The target was a TIGR02266 family protein from Cystobacterineae: MDGNRRHKRIPSRLRCWCEGDNVTFYARVGDLSEGGLFLRTSTPLARGSRTLVRLHGEDRHELRAEATVIWARSEESSAAQGGEQAGPPGMGLQFAELAPPALEHLRRILAQEQRGTGALD

The starting antibody Fv, numbered sequentially along each chain, was: VH: EVQLVQSGAEVKKPGASVKVSCKASGYTFTDHEIHWVRQAPGQGLEWIGYIDPGYQSATYRRKFQGRVTMTADTSTSTVYMELSSLRSEDTAVYYCARPQDDYPYIPEFGYWGQGTLVTVSS VL: DVQVTQSPSSLSASVGDRVTITCRSSQSLQDGEGTNLLSWYLHKPGKAPQLLIYEASTRASGVPDRFSGSGSGTDFTLTISSLQPEDFATYYCQQDLFLPLTFGQGTKVEIK

In silico complex, binder last:
Amino acid sequence: MDGNRRHKRIPSRLRCWCEGDNVTFYARVGDLSEGGLFLRTSTPLARGSRTLVRLHGEDRHELRAEATVIWARSEESSAAQGGEQAGPPGMGLQFAELAPPALEHLRRILAQEQRGTGALD
Amino acid sequence: EVQLVQSGAEVKKPGASVKVSCKASGYTFTDHEIHWVRQAPGQGLEWIGYIDPGYQSATYRRKFQGRVTMTADTSTSTVYMELSSLRSEDTAVYYCARPQDDYPYIPEFGYWGQGTLVTVSS
Amino acid sequence: DVQVTQSPSSLSASVGDRVTITCRSSQSLQDGEGTNLLSWYLHKPGKAPQLLIYEASTRASGVPDRFSGSGSGTDFTLTISSLQPEDFATYYCQQDLFLPLTFGQGTKVEIK
Repeated sequence: MDGNRRHKRIPSRLRCWCEGDNVTFYARVGDLSEGGLFLRTSTPLARGSRTLVRLHGEDRHELRAEATVIWARSEESSAAQGGEQAGPPGMGLQFAELAPPALEHLRRILAQEQRGTGALD
Repeated sequence: EVQLVQSGAEVKKPGASVKVSCKASGYTFTDHEIHWVRQAPGQGLEWIGYIDPGYQSATYRRKFQGRVTMTADTSTSTVYMELSSLRSEDTAVYYCARPQDDYPYIPEFGYWGQGTLVTVSS
Repeated sequence: DVQVTQSPSSLSASVGDRVTITCRSSQSLQDGEGTNLLSWYLHKPGKAPQLLIYEASTRASGVPDRFSGSGSGTDFTLTISSLQPEDFATYYCQQDLFLPLTFGQGTKVEIK
């Protein structure tokens, strides 16, 4: 089995709302795959937290997807510890198993991101 | 030109419900959230929640959960906010508002309705 | 909920004065890209609120140059460099990084 085939990460400029314990907060997507995403946020949730991500594609239709925080880097940290990137605060999320309509929606969003929403600049 | 036009003032008794309308024009109705914000006399602005008219999905501030319902009628490009079990402290001007930016989304309210005064008195 | 608190609650000023209003947030309003998600509104009785500043320092379309915003993180300032007769109003800050969206309590700017 090709280990990276379905989980290749696509750079993204999408924005989303991430549901925390007492508040829902805005975050920017750093990268996105079928299996998860990296969110850039100054207020990352604790590792192991379950969350709901409300993600928009180009047409502003909202994908609601459950995910688990698998690593986090807080604003107080000045250096990456075990993350893929040294740098800004954020968190890595792993999607829960998505129902087929939600997975199809995610795939459309990934295709849009690959075609380059960056051309809108 | 984006416009949000609200229904007229209402006078209600405690325990009743009120349904305020917000008719949108000048843009594709299903492409933007509509938020609701109120201002009680002598008070500041208070966010109530929003609706996504395309999905008919809404998010409410916790203090209003269970008393507020937002709906959208795409055939008339109109959003409704219904507030039930009214109390005197619900007396306020109610505004609908739309974010200024289509993409990327940020709820910076560039467009507002004219406001609807709801008075709750016995 | 994230609280935003304005200072002062009210002030009296003359036309031509420089006016400064502050807004303090209970949590940082920087997103993961360093953008400060803080807006300022002007509100006159009987009229809808008007967006003045968004993302802490960007003027909304049609807003005069005398309005400026500054600050980052938790501390923000709206400045009116030379107050005009039409500027007597109540000003609100709003944070838009978190739901629920929250407004400051308002700063009423009065003539004299």

The structures and binding effects described here, however plausible, were computed rather than measured.

For the starting binder, heavy T59D with heavy P107W hindered predicted binding. Heavy Thr59 had hydrogen-bonded to target Arg54, and heavy Pro107 had rested against target Trp17. The variant could not be placed reliably, so its contacts were unknown. A bulky tryptophan in place of proline may have distorted CDR-H3, but neither replacement was tested alone. The starting Fv remained the working design.

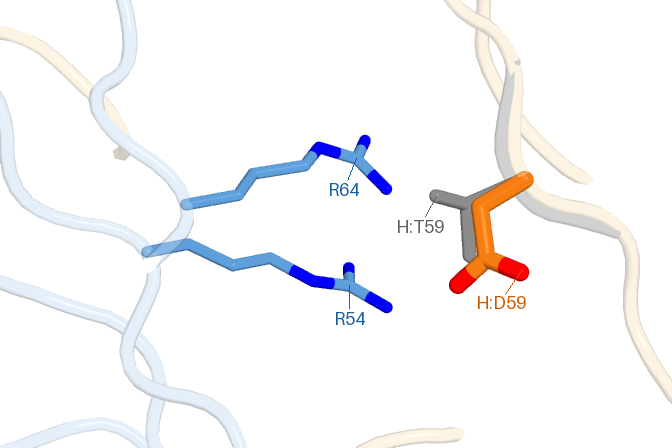
Heavy T59D, overlaid on the earlier pose near target Arg54 and Arg64, with the old side chain gray, the new one orange and target residues blue. These views use one predicted model apiece and draw its polar contacts as dashes; a bond that most other predictions lack is treated as absent in the text.

For the variant combining heavy D31G, light D31G and light L97D, predicted affinity fell. Light Asp31 had formed a salt bridge with target Arg28, while heavy Asp31 had only grazed target Arg60. Light Leu97 had packed against target Tyr26 and paired with its backbone. No dependable pose emerged; losing the salt bridge and putting a charge against the aromatic ring were both plausible costs.

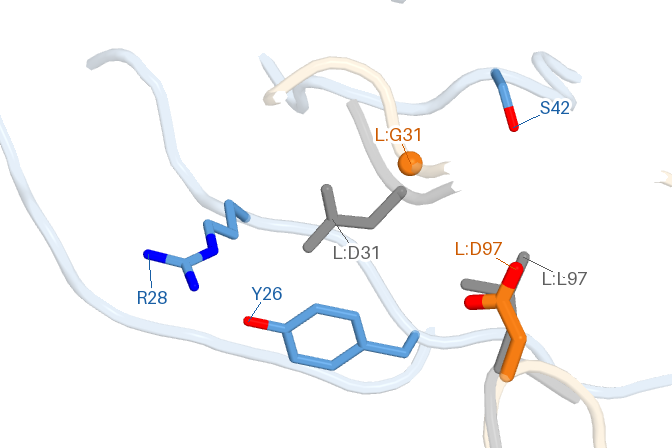
Light L97D and D31G, overlaid on the earlier pose, with target Tyr26, Arg28 and Ser42.

Applied together, heavy S57Y and light G32H were predicted to be detrimental to binding. Heavy Ser57 had lain just within reach of target Arg64, and light Gly32 of target Arg40, Thr41 and Ser42. Larger side chains may have crowded these margins, although the variant's placement was too uncertain to tell.

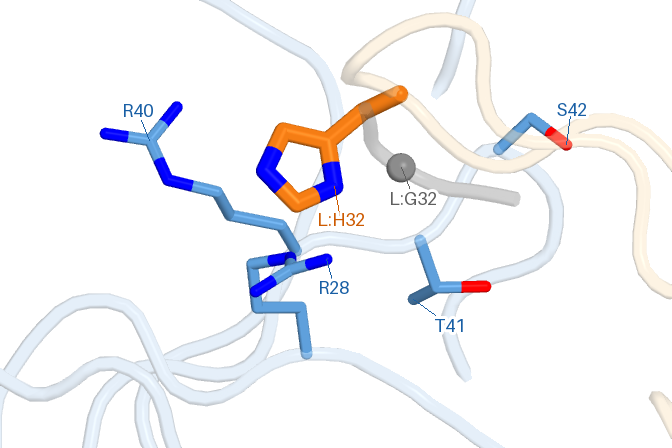
Light G32H beside target Arg28, Arg40, Thr41 and Ser42.

Heavy Y50S with light L99F hindered modelled binding. Heavy Tyr50 had hydrogen-bonded to target Arg54. Light Leu99 had nestled against target Trp17 and Thr24, sharing a backbone hydrogen bond with the latter. Serine may have been too short, or phenylalanine too bulky, but there was no trustworthy structure to separate these explanations.

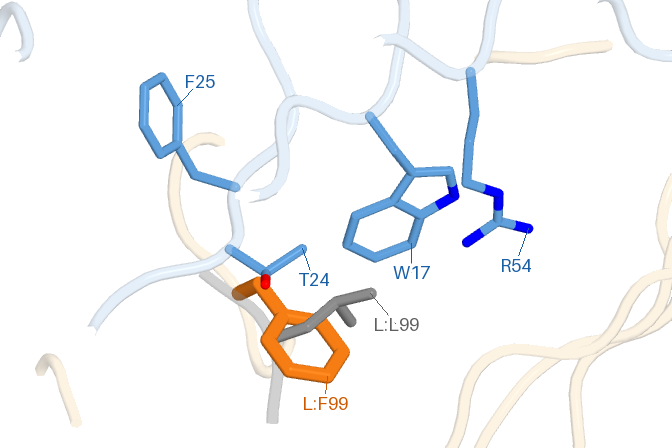
Light L99F with target Trp17, Thr24, Phe25 and Arg54.

For the heavy E33Y and Y105P variant, predicted affinity rose. Heavy Glu33 had sat near the like-charged target Glu62, whereas tyrosine packed against target His56 and hydrogen-bonded to it. Heavy position 105 exchanged contact with target Arg60 for His56, and heavy Ile106 gained contact with target Tyr26. Relief of repulsion and a closer fit around His56 may both have contributed. This variant became the working design.

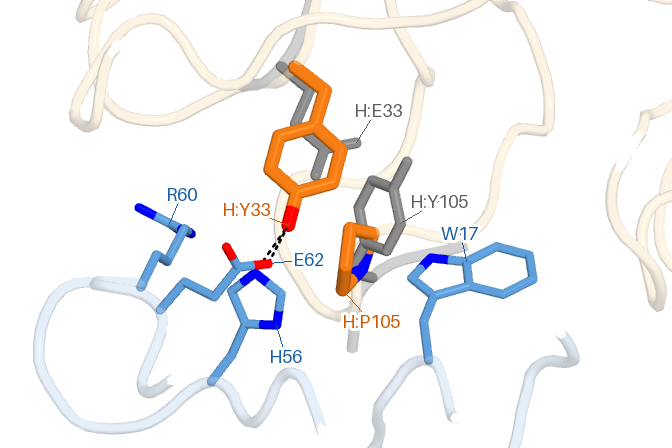
Heavy E33Y and Y105P with target Trp17, His56, Arg60 and Glu62.

Applied to this design, heavy S57W with light G32E was predicted to be strongly detrimental to binding. The small original residues had only brushed target Arg64 and the target's Arg40 to Ser42 segment, respectively, and the variant had no well-defined pose. Limited room may have outweighed any attraction between glutamate and the nearby arginine.

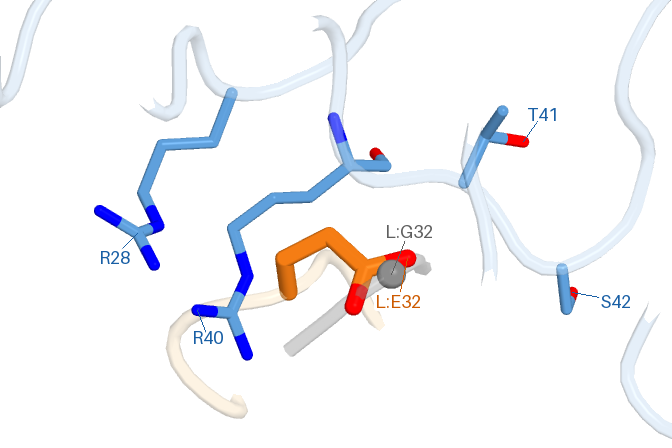
Light G32E beside target Arg28, Arg40, Thr41 and Ser42.

Heavy P104Y, combined with light F98S and L99S, greatly hindered predicted binding. Heavy Pro104 had lain against target Arg15, light Phe98 against target Val23 and Phe25, and light Leu99 against target Trp17 and Thr24. The new complex was not modelled with confidence. Two serines probably covered this largely nonpolar surface poorly, though removing the proline could also have mattered.

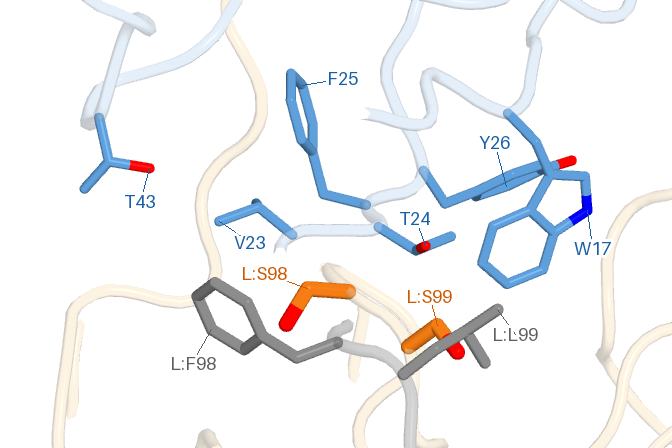
Light F98S and L99S with target Trp17, Val23, Thr24 and Phe25.

For the light L99E variant, computed affinity rose relative to the working design. Glutamate preserved the packing against target Trp17 and Thr24 and the backbone bond to Thr24, while adding a salt bridge to target Arg54. Its methylene groups apparently stood in for leucine as its carboxylate reached the charge. Heavy Pro107 lost contact with target Trp17, and light Glu33 lost a salt bridge to target Arg28, but the replacement was carried forward.

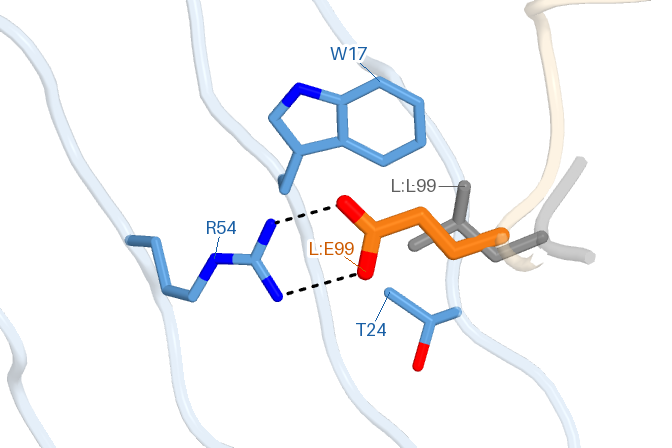
Light L99E with target Trp17, Thr24 and Arg54.

Heavy Y55D with light G32A was predicted to be detrimental to binding. Heavy Tyr55 had packed against target His61, which aspartate scarcely reached. Light Ala32 made closer contact with target Arg40 and Thr41 than glycine had, but the backbone hydrogen bond from light Gln30 to target Ser42 disappeared. Either the lost aromatic contact or a nudge to CDR-L1 could have been responsible.

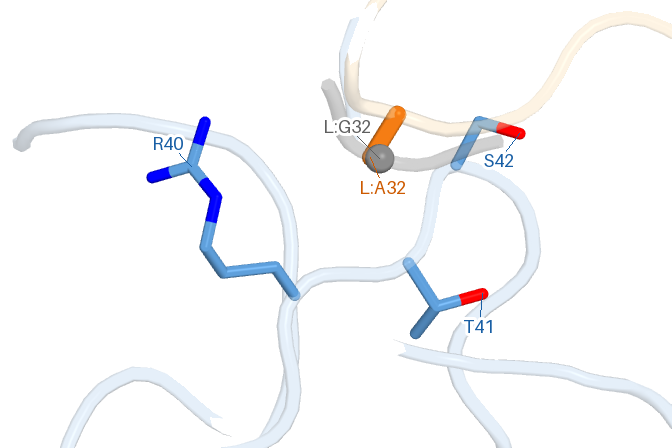
Light G32A beside target Arg40, Thr41 and Ser42.

For this binder, heavy D52A with light D31F severely hindered modelled binding. Alanine gave up the hydrogen bond from heavy Asp52 to target His61. Light Asp31 had by then only skimmed the target, whereas phenylalanine contacted target Arg15, Tyr26, Ala27 and Arg28. The pose shifted, however, and heavy Tyr103, light Gln30 and light Glu33 lost contacts with target His56, Ser42 and Arg28, respectively. The new packing seemed to come at the wider interface's expense.

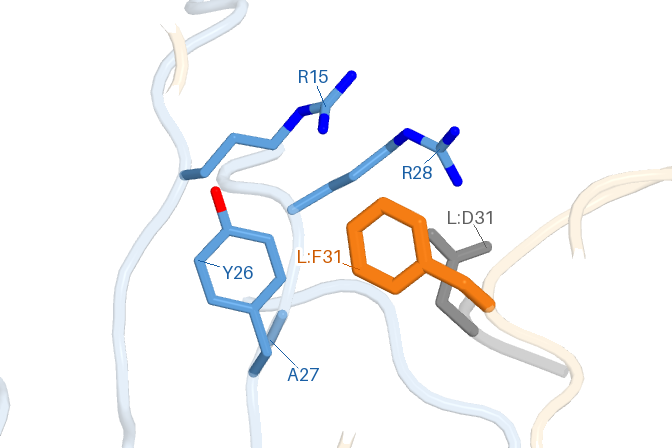
Light D31F with target Arg15, Tyr26, Ala27 and Arg28.

For the variant carrying heavy D52N, light E33D and light F98Y, predicted affinity rose. Light Asp33 formed a salt bridge with target Arg40, where glutamate had been packing against Arg28 and Arg40. Light Tyr98 retained contact with target Val23 and Phe25 but not Thr43. Heavy position 52 lost its hydrogen bond to target His61, as did heavy Thr59 to target Arg64. The salt bridge may have outweighed these losses, though its effect was not isolated. All three replacements were kept.

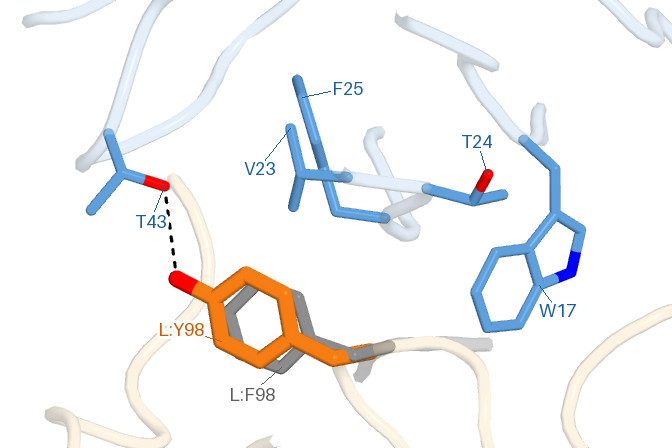
Light F98Y with target Trp17, Val23, Thr24, Phe25 and Thr43.

Applied to the working design, heavy H32Y and I106L were predicted to be beneficial for binding. Neither residue at heavy position 32 touched the target consistently, and heavy Leu106 kept isoleucine's contact with target Tyr26 while losing that with Arg15. The contacts did not explain the gain. Both replacements were carried forward.

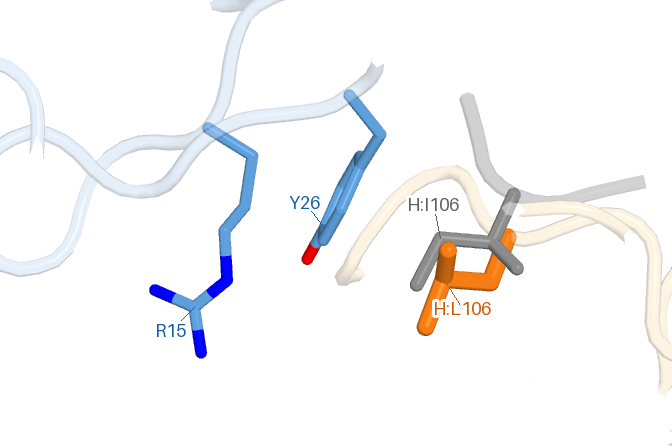
Heavy I106L with target Arg15 and Tyr26.

Heavy G54Y with light L97M greatly hindered predicted binding. Heavy Gly54 had made no lasting target contact, while light Leu97 had held target Tyr26 through both packing and backbone pairing. The variant could not be positioned reliably. CDR-H2 may have needed glycine's flexibility, or methionine may have fitted Tyr26 poorly.

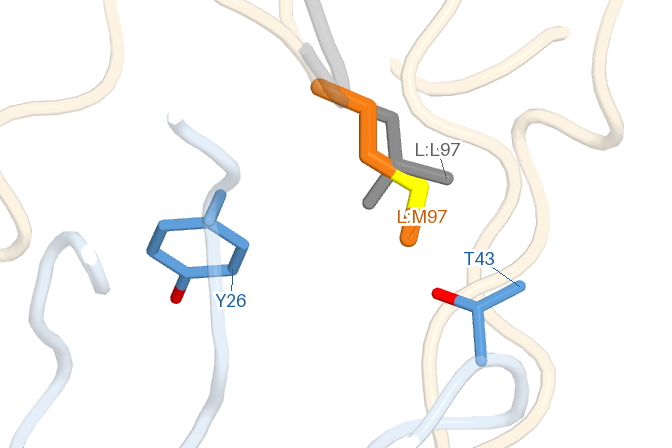
Light L97M with target Tyr26 and Thr43.

For the light T35D and L97M variant, computed affinity fell. Light Asp35 gained a salt bridge to target Arg28, where threonine had had no regular partner. Light Met97 kept the backbone bond to target Tyr26 but lost the packing, and heavy Tyr103 no longer packed against target His56. Both methionine variants were thus consistent with a preference for branched leucine, although neither isolated it.

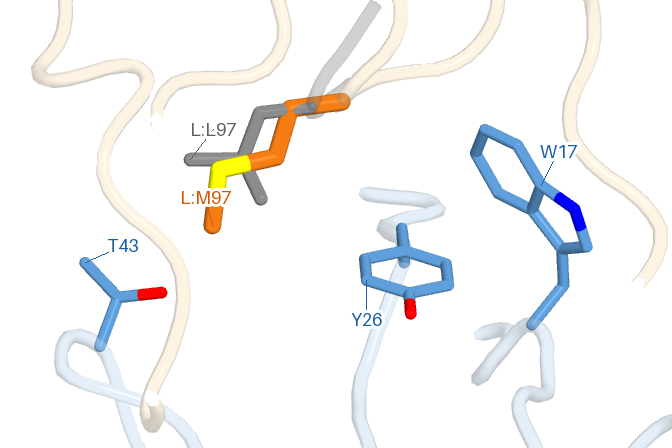
Light L97M with target Trp17, Tyr26 and Thr43.

Applied alone, heavy P105D was predicted to be strongly detrimental to binding. Proline had rested against target Arg15 and His56. Aspartate hydrogen-bonded to His56 and formed a salt bridge with target Arg60, which heavy Pro104 now also contacted. However, heavy Tyr33 lost its hold on His56, and heavy Asp102 lost its own salt bridge to Arg60. The aspartate apparently competed with its neighbours for partners and may also have loosened the loop.

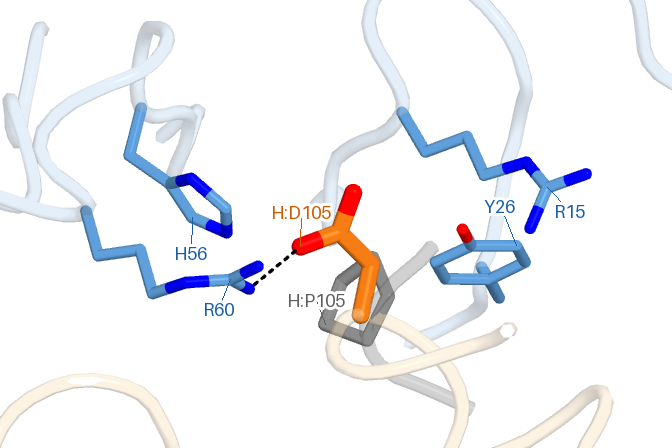
Heavy P105D with target Arg15, Tyr26, His56 and Arg60.

The best design carried heavy H32Y, E33Y, D52N, Y105P and I106L, with light E33D, F98Y and L99E. It was predicted to bind far better than the starting Fv, with moderate confidence in the modelled interface. Its sequence was: VH: EVQLVQSGAEVKKPGASVKVSCKASGYTFTDYYIHWVRQAPGQGLEWIGYINPGYQSATYRRKFQGRVTMTADTSTSTVYMELSSLRSEDTAVYYCARPQDDYPPLPEFGYWGQGTLVTVSS VL: DVQVTQSPSSLSASVGDRVTITCRSSQSLQDGDGTNLLSWYLHKPGKAPQLLIYEASTRASGVPDRFSGSGSGTDFTLTISSLQPEDFATYYCQQDLYEPLTFGQGTKVEIK

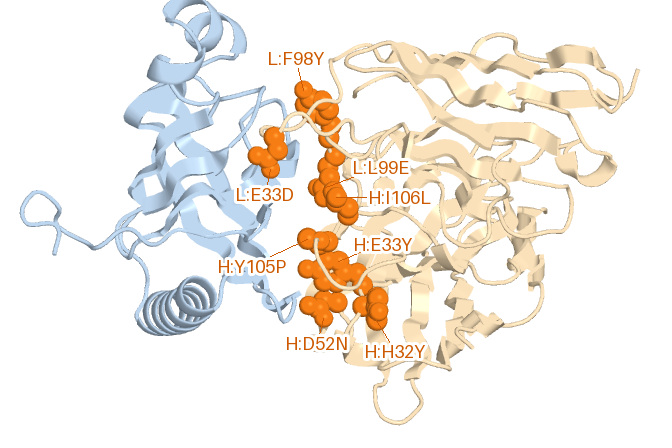
The final complex, with the target pale blue, the binder pale orange and side chains differing from the start as orange spheres.

Overall, the predictions favored a binder that paired with the target's backbone at Thr24 and Tyr26, through light positions 99 and 97, and covered the adjoining nonpolar surface. Leucines at light 37, light 97 and heavy 106 suited target Tyr26, and an aromatic ring at light 98 suited target Val23 and Phe25. Around target Arg15 and His56, the favored residues were heavy Tyr33, Tyr103, Pro104 and Pro105, while heavy Tyr50 engaged target Arg54 and Glu62, and heavy Tyr55 met target His61. Acidic side chains complemented the target's arginines: light Glu99 at Arg54, light Asp33 at Arg28 and Arg40, and heavy Asp31 and Asp102 at Arg60.

The predictions disfavored an added acid that displaced existing contacts, as at heavy 105. On the weaker evidence of combined replacements, they also argued against an acid at heavy 33 near target Glu62, enlarging light Gly32 or heavy Ser57, replacing light Leu97, and trimming light positions 98 and 99 to serine.